Mutating a nanobody against dephospho-CoA kinase

The target was dephospho-CoA kinase from Eubacteriales: MITVAITGGIGSGKSTVTEYLISLGFIVVDADAISRQMTAPAGDAIPYIREHFGSSYILEDGSMDREAMRALVYTDSKALKILEKGTTEAVIQRIDKIKSDALNSGFKVIFFDIPLLFEKNQQDNYDFVWLITADYNTRLKRVMLRDAIDKESIEKIMQVQKTDDFKKKEADIIISNDGTLDELYTSIDKILKNCSLL

The starting nanobody, numbered sequentially like the target, was: DVQLVESGGGLVQPGGSLRLSCAASGDILRSYIMGWYRQAPGKQRELVATISKYGGTNYADSVKGRFTISRDNAKNTVYLQMNSLRPEDTAVYYCNAEWGDDILHSVDYWGQGTLVTVSS

Computed backbone of the complex, before any changes:
Amino acid sequence: MITVAITGGIGSGKSTVTEYLISLGFIVVDADAISRQMTAPAGDAIPYIREHFGSSYILEDGSMDREAMRALVYTDSKALKILEKGTTEAVIQRIDKIKSDALNSGFKVIFFDIPLLFEKNQQDNYDFVWLITADYNTRLKRVMLRDAIDKESIEKIMQVQKTDDFKKKEADIIISNDGTLDELYTSIDKILKNCSLL
Amino acid sequence: DVQLVESGGGLVQPGGSLRLSCAASGDILRSYIMGWYRQAPGKQRELVATISKYGGTNYADSVKGRFTISRDNAKNTVYLQMNSLRPEDTAVYYCNAEWGDDILHSVDYWGQGTLVTVSS
Repeated sequence: MITVAITGGIGSGKSTVTEYLISLGFIVVDADAISRQMTAPAGDAIPYIREHFGSSYILEDGSMDREAMRALVYTDSKALKILEKGTTEAVIQRIDKIKSDALNSGFKVIFFDIPLLFEKNQQDNYDFVWLITADYNTRLKRVMLRDAIDKESIEKIMQVQKTDDFKKKEADIIISNDGTLDELYTSIDKILKNCSLL
Repeated sequence: DVQLVESGGGLVQPGGSLRLSCAASGDILRSYIMGWYRQAPGKQRELVATISKYGGTNYADSVKGRFTISRDNAKNTVYLQMNSLRPEDTAVYYCNAEWGDDILHSVDYWGQGTLVTVSS
């Protein structure tokens, strides 16, 4: 079973890549959705959070109080490390189950959509890393015009992401999305063919 | 900012059905995890259902089998089909859009809510 992490900054066109892969019949897993499930009601990380932070951080429905936890870890780096350890372990266990189920269903590869892959230092957990890039002005234009999102909201997301220069050094495959949709699809097809996945 | 507008709430008898809609500004469904939450009077807000960017769904145990979350990317709209409604489903239902899962660096947006009342 081959695991591929797909990452890229906002506006890079990562969603276009993942949607194309899905249309070709590949599994794409939303890693952010998994992570949020770990702290949702009955989430796998909830017992850990109750043990290390106390029941005051658990809401009536059994979920983690994300607002209270954010306030705590914003000023307490030790609390952040404790939180990240437990939530990361829960995510890894869930991914291992997804890999096992996909293998039993005959899949050769799983793609994981991980916008914060490098920011969370998770790149070593995957067999290959695909980085989707585009120049800054292209990314900004796409998000403002296509998504109808204001510049302030875009900047919040961009501020939490590392630069493309850092990421290019760490990625196994770099896919540039500065041209047409057809050019992007052609690039993906070539990569998949070279890996014997088409 | 991202705009989320819920509709479809109202008064319904037990056993009845409603469909909630959440219209989002722009083409955000491709980048965000969408969800429905609810808050009954005097209660904390609780998760009802989520749908990932790629169509994976998750449901609270209390609604599983009765509620269905779905999305229409062309209309930039998320739906909650609510069947077999019970009085305990009475709440304000909120649409939510979430990006990221770094607790320090995530972005969440909420609609104003739509009231669902299940009463005889």

All structures and changes in binding described here were predicted by computation, and none was checked by experiment.

The first variant carried S52W in CDR2, and its predicted effect was negative. The binder's Ser52 had rested against the target's Asp30, whereas tryptophan reached to Ala33 and Arg36, and the binder's Ile33 lost contact with Ala33. The large ring may have crowded its neighbors. The starting design remained the reference, the best design so far.

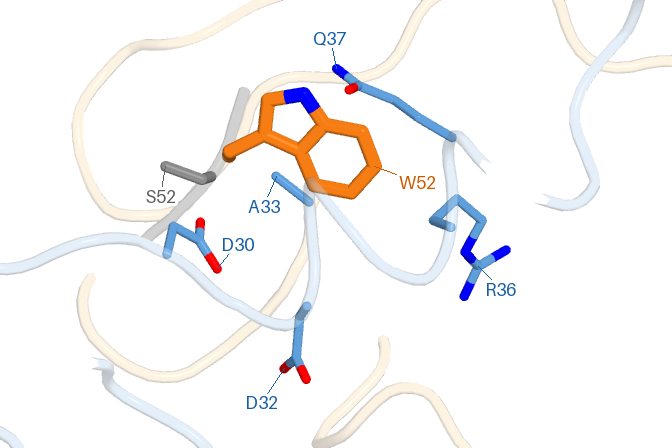
S52W near the target's Asp30, Ala33 and Arg36, with the old side chain gray, the new one orange and target residues blue. Only one of the repeated predictions is pictured each time, with dashes for its possible hydrogen bonds; a bond that most other predictions lack is treated as absent in the text.

W99Y, in CDR3, was predicted to stabilize the complex. Tryptophan had lain against the target's Leu116, Ile157 and Gln161. Tyrosine kept Ile157, touched Ile10 and Pro115, and hydrogen-bonded to the Ile10 backbone. A smaller ring with a polar tip probably suited this mix of nonpolar side chains and accessible backbone. This variant became the reference.

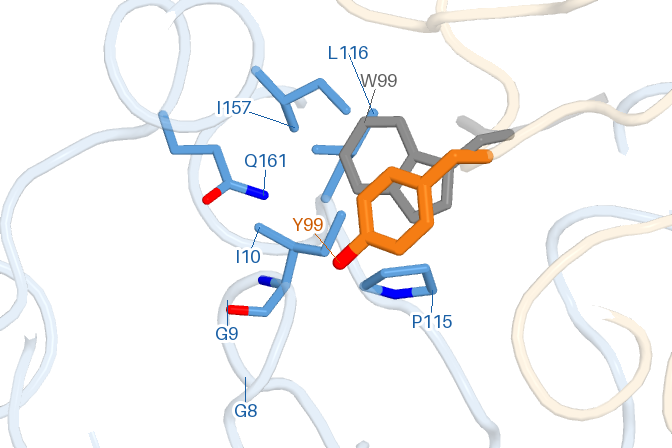
W99Y with the target's Ile10, Pro115, Leu116, Ile157 and Gln161.

Together, K53V and Y54S in CDR2 had a strongly negative predicted effect. Lys53 had formed salt bridges with the target's Asp30 and Asp113, while Tyr54 had hydrogen-bonded to Thr18 and Asp113 and nestled against Ile22 and Val28. Valine only grazed Asp30, and serine engaged Asp30 alone. The loss of charge pairing and aromatic packing was the likely cause, though the two mutations could not be judged separately.

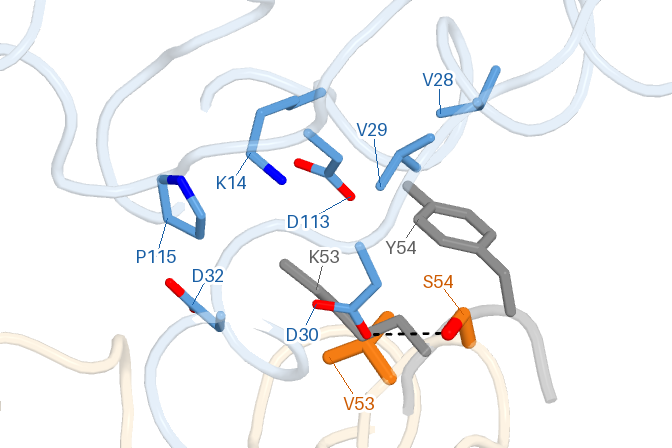
K53V and Y54S with the target's Val28, Asp30 and Asp113.

The CDR1 mutation S31R was predicted to destabilize the complex. Serine had made no consistent contact with the target. Arginine gained a salt bridge to the target's Asp147 but also approached its Arg146, so repulsion may have offset the attraction.

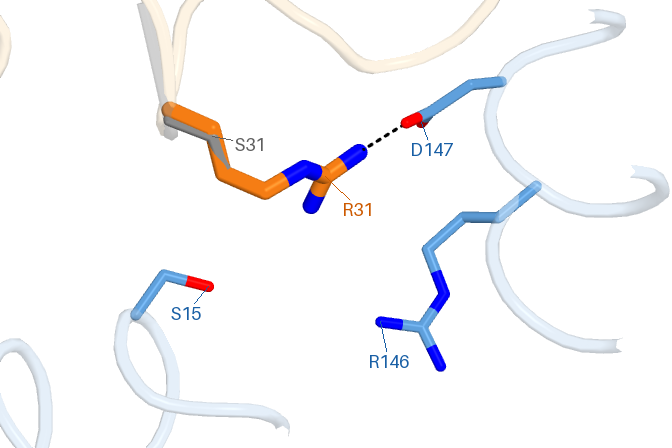
S31R beside the target's Arg146 and Asp147.

For Y32F, also in CDR1, the predicted effect was neutral. Tyrosine had only brushed the target's Ile10, Ile149 and Ile157, and phenylalanine brushed Ile157. The hydroxyl apparently contributed little in this reference, and Tyr32 was kept.

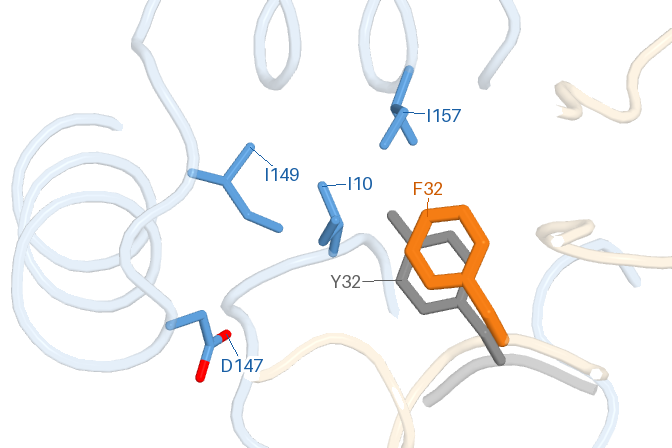
Y32F near the target's Ile10, Ile149 and Ile157.

G26Q, in the same loop, was predicted to destabilize the complex greatly. Glycine had skimmed the target's Arg146, Asp147 and Ala148. Glutamine settled against Ala148, while the binder's Asp1 lost its hydrogen bonds to Asp150 and Ser153. Glycine allows backbone shapes that other residues adopt poorly, and the loop may have needed that freedom.

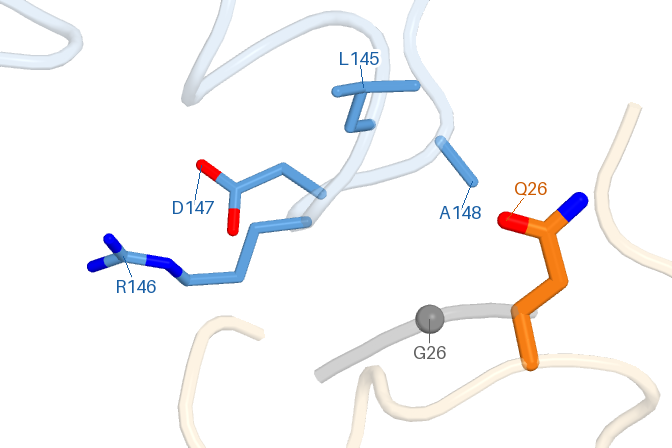
G26Q alongside the target's Arg146, Asp147 and Ala148.

With S52H, the predicted effect was strongly negative. Serine had sat against the target's Asp30, but the histidine variant could not be placed reliably, so its contacts offered no explanation. Taken with S52W, the result suggested that rings fit poorly at this position.

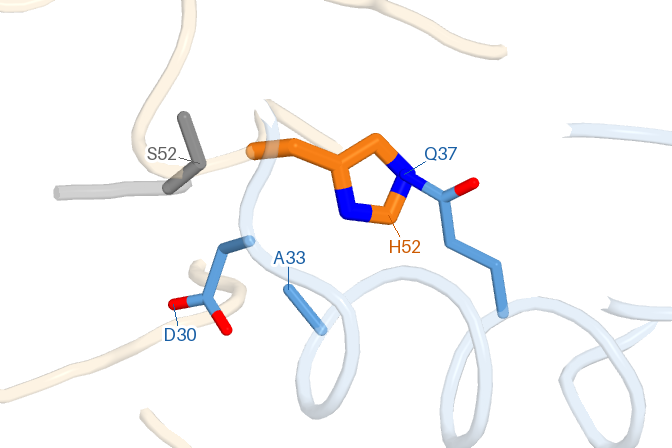
S52H near the target's Asp30, Ala33 and Gln37.

The CDR3 mutation D101Q had a negative predicted effect. Aspartate had formed a salt bridge with the target's Arg66, hydrogen-bonded to Ser35 and the Arg36 backbone, and bonded through its own backbone to Asp32 and Lys120. Glutamine still touched Asp32 and Ser35 but made none of these bonds, perhaps because it was too long for the site.

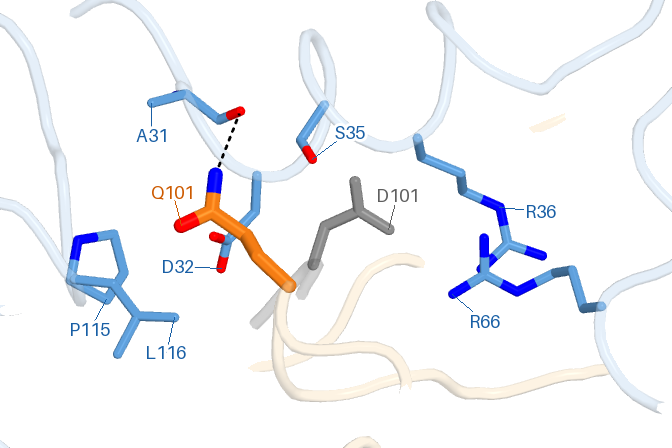
D101Q among the target's Asp32, Ser35, Arg36 and Arg66.

D27E, in CDR1, was predicted neither to stabilize nor to destabilize the complex. Aspartate had lain at the fringe of the target's Arg146 and Asp147. Glutamate hydrogen-bonded to Arg146, but only backbone to backbone, so the longer side chain seemed to add little. Asp27 stayed.

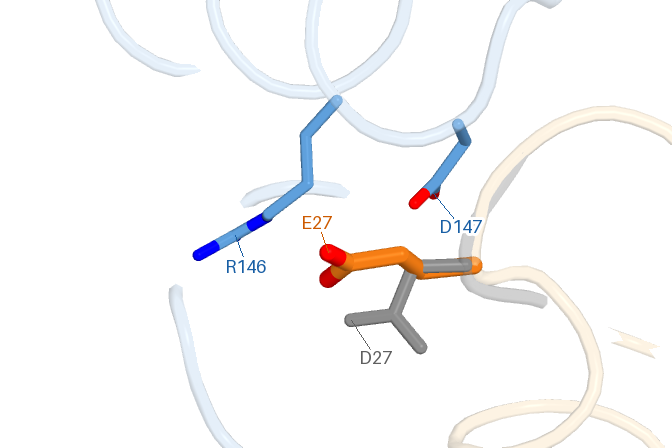
D27E next to the target's Arg146 and Asp147.

D101Y was predicted to destabilize the complex. Tyrosine left the polar site that aspartate had occupied by the target's Asp32, Ser35 and Arg66, and lay against Pro115, Leu116, Ile157 and Gln161 instead. This largely nonpolar packing apparently did not make up for leaving the original site.

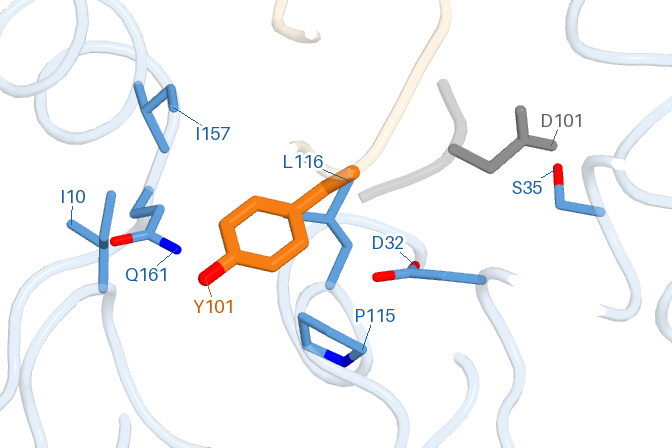
D101Y with the target's Asp32, Ser35, Leu116 and Ile157.

For D101A, the predicted effect was positive. Alanine gave up the Arg66 salt bridge and the Ser35 hydrogen bond, yet stayed against the target's Asp32 and kept the backbone bond to Lys120. Since glutamine and tyrosine had also removed the charge and fared worse, small size probably mattered: alanine could take an acid away from Asp32 without adding bulk. The reference now carried W99Y and D101A.

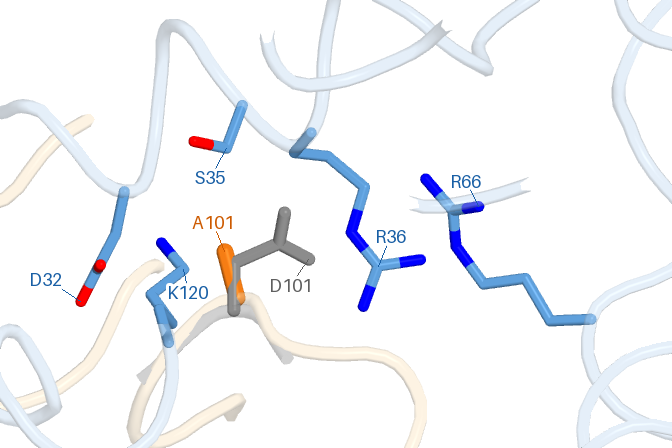
D101A with the target's Asp32, Ser35, Arg66 and Lys120.

Combining S52T in CDR2 with A101V in CDR3 was predicted to destabilize the complex severely. The binder shifted on the target. Threonine made only glancing contact with the target's Asp30 and Ala33, and valine left Asp32 and Lys120 for Pro115, Leu116 and Ile157. Both mutations added a branch next to the backbone, which may have been hard to accommodate, but either could have been responsible.

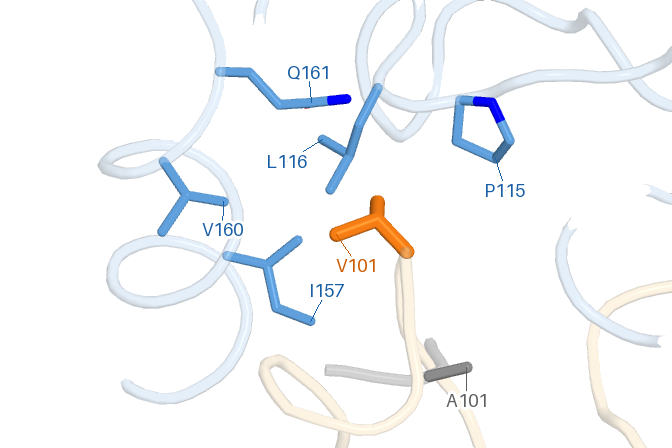
A101V near the target's Pro115, Leu116 and Ile157, with the old binder overlaid on the new pose.

S31R, applied to the reference containing Ala101, had a negative predicted effect. Where serine had lacked a stable partner, arginine paired with the target's Asp147 and pressed against Arg146. As before, the neighboring positive charge may have undercut the salt bridge.

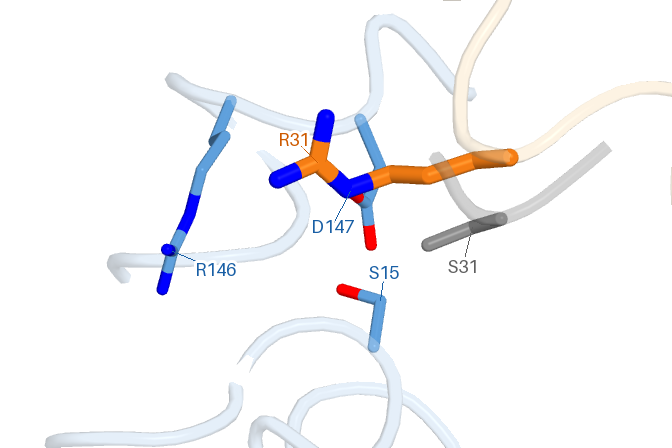
S31R with the target's Ser15, Arg146 and Asp147.

I33E in CDR1 and H105Y in CDR3 were jointly predicted to stabilize the complex. The binder's Ile33 had touched the target's Asp32 and Ala33, whereas glutamate formed a salt bridge with Arg36. His105 had contacted the target's Glu119 and Val160, and tyrosine lay against Lys156 and Val160. Charge pairing and a broader ring could each have helped, but neither was tested alone. The binder's Asp1 lost its hydrogen bonds to Asp150 and Ser153, as it had in several poorer variants, so these seemed dispensable. Both mutations entered the reference.

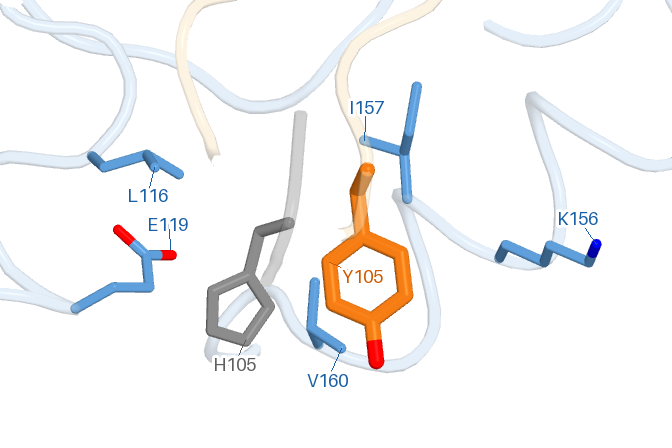
H105Y with the target's Glu119, Lys156 and Val160.

The CDR3 pair D102F and I103D produced a strongly negative predicted effect. Asp102 had touched the target's Leu116 and sat near the like-charged Glu84, while Ile103 had filled a patch formed by Arg66, Met69, Arg70, Val73 and Leu83. Phenylalanine took over much of that patch, though not Val73, and the new aspartate paired with Lys120. The loop appeared to have rearranged, and the new contacts probably failed to replace the fit of isoleucine. The share of each mutation remained unknown.

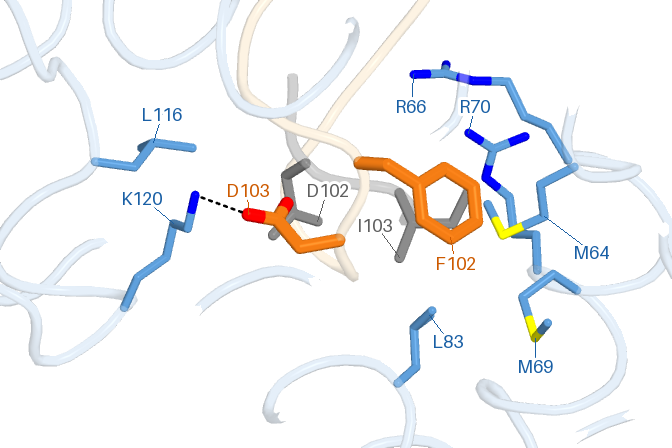
D102F and I103D with the target's Arg66, Met69, Arg70, Leu83 and Lys120.

On the reference containing Glu33 and Tyr105, S31R had an essentially neutral predicted effect. Here serine already hydrogen-bonded to the target's Asp147, and arginine replaced that bond with a salt bridge while touching Arg146. The contacts did not clearly explain why the earlier penalty disappeared. Arginine brought no predicted gain in any background, and Ser31 was retained.

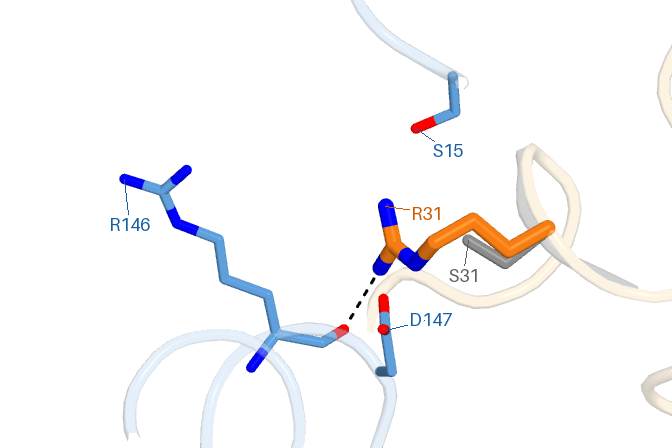
S31R near the target's Arg146 and Asp147.

The best design overall carried I33E, W99Y, D101A and H105Y. It was predicted to form a far more stable complex than the starting nanobody, and its interface was modelled with confidence.

Its sequence was: DVQLVESGGGLVQPGGSLRLSCAASGDILRSYEMGWYRQAPGKQRELVATISKYGGTNYADSVKGRFTISRDNAKNTVYLQMNSLRPEDTAVYYCNAEYGADILYSVDYWGQGTLVTVSS

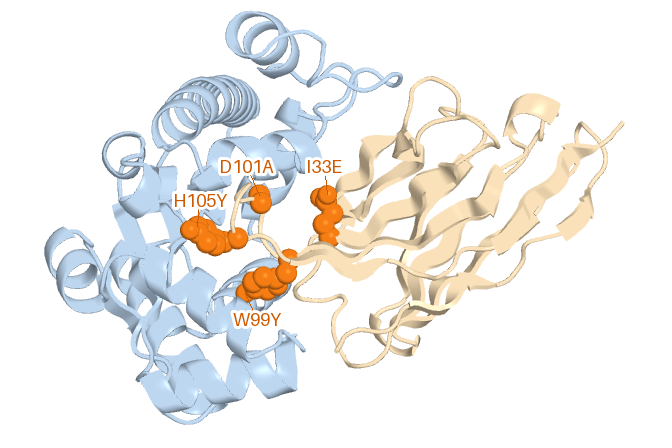
The final complex, with the target pale blue, the binder pale orange and the side chains that differ from the start shown as orange spheres.

For this target, the predictions favored a binder that matched the local charges. The binder's Lys53 paired with the target's Asp113, Arg30 with Glu19, Glu98 with Arg36 and Arg66, and Glu33 with Arg36, although Glu33 was only tested alongside Tyr105.

Aromatic and aliphatic side chains carried much of the remaining interface. The binder's Tyr54 combined packing against Ile22 and Val28 with hydrogen bonds to Thr18 and Asp113. Tyrosine was preferred to tryptophan at position 99, ending up against the target's Ile10 and Ile149, and Tyr105 covered Lys156 and Val160. The binder's Ile103 and Leu104, the latter never varied, occupied the largely nonpolar surface around Met69, Val73, Tyr74, Leu80 and Leu83.

Elsewhere the predictions favored small residues in the binder: glycine at 26, serine at 52 and alanine at 101. They argued against added bulk at those positions, against replacing Lys53 and Tyr54 together with short side chains, and against making 102 aromatic and 103 acidic at once. Arginine at 31 was at best neutral, so a new salt bridge alone was no guarantee of better predicted binding.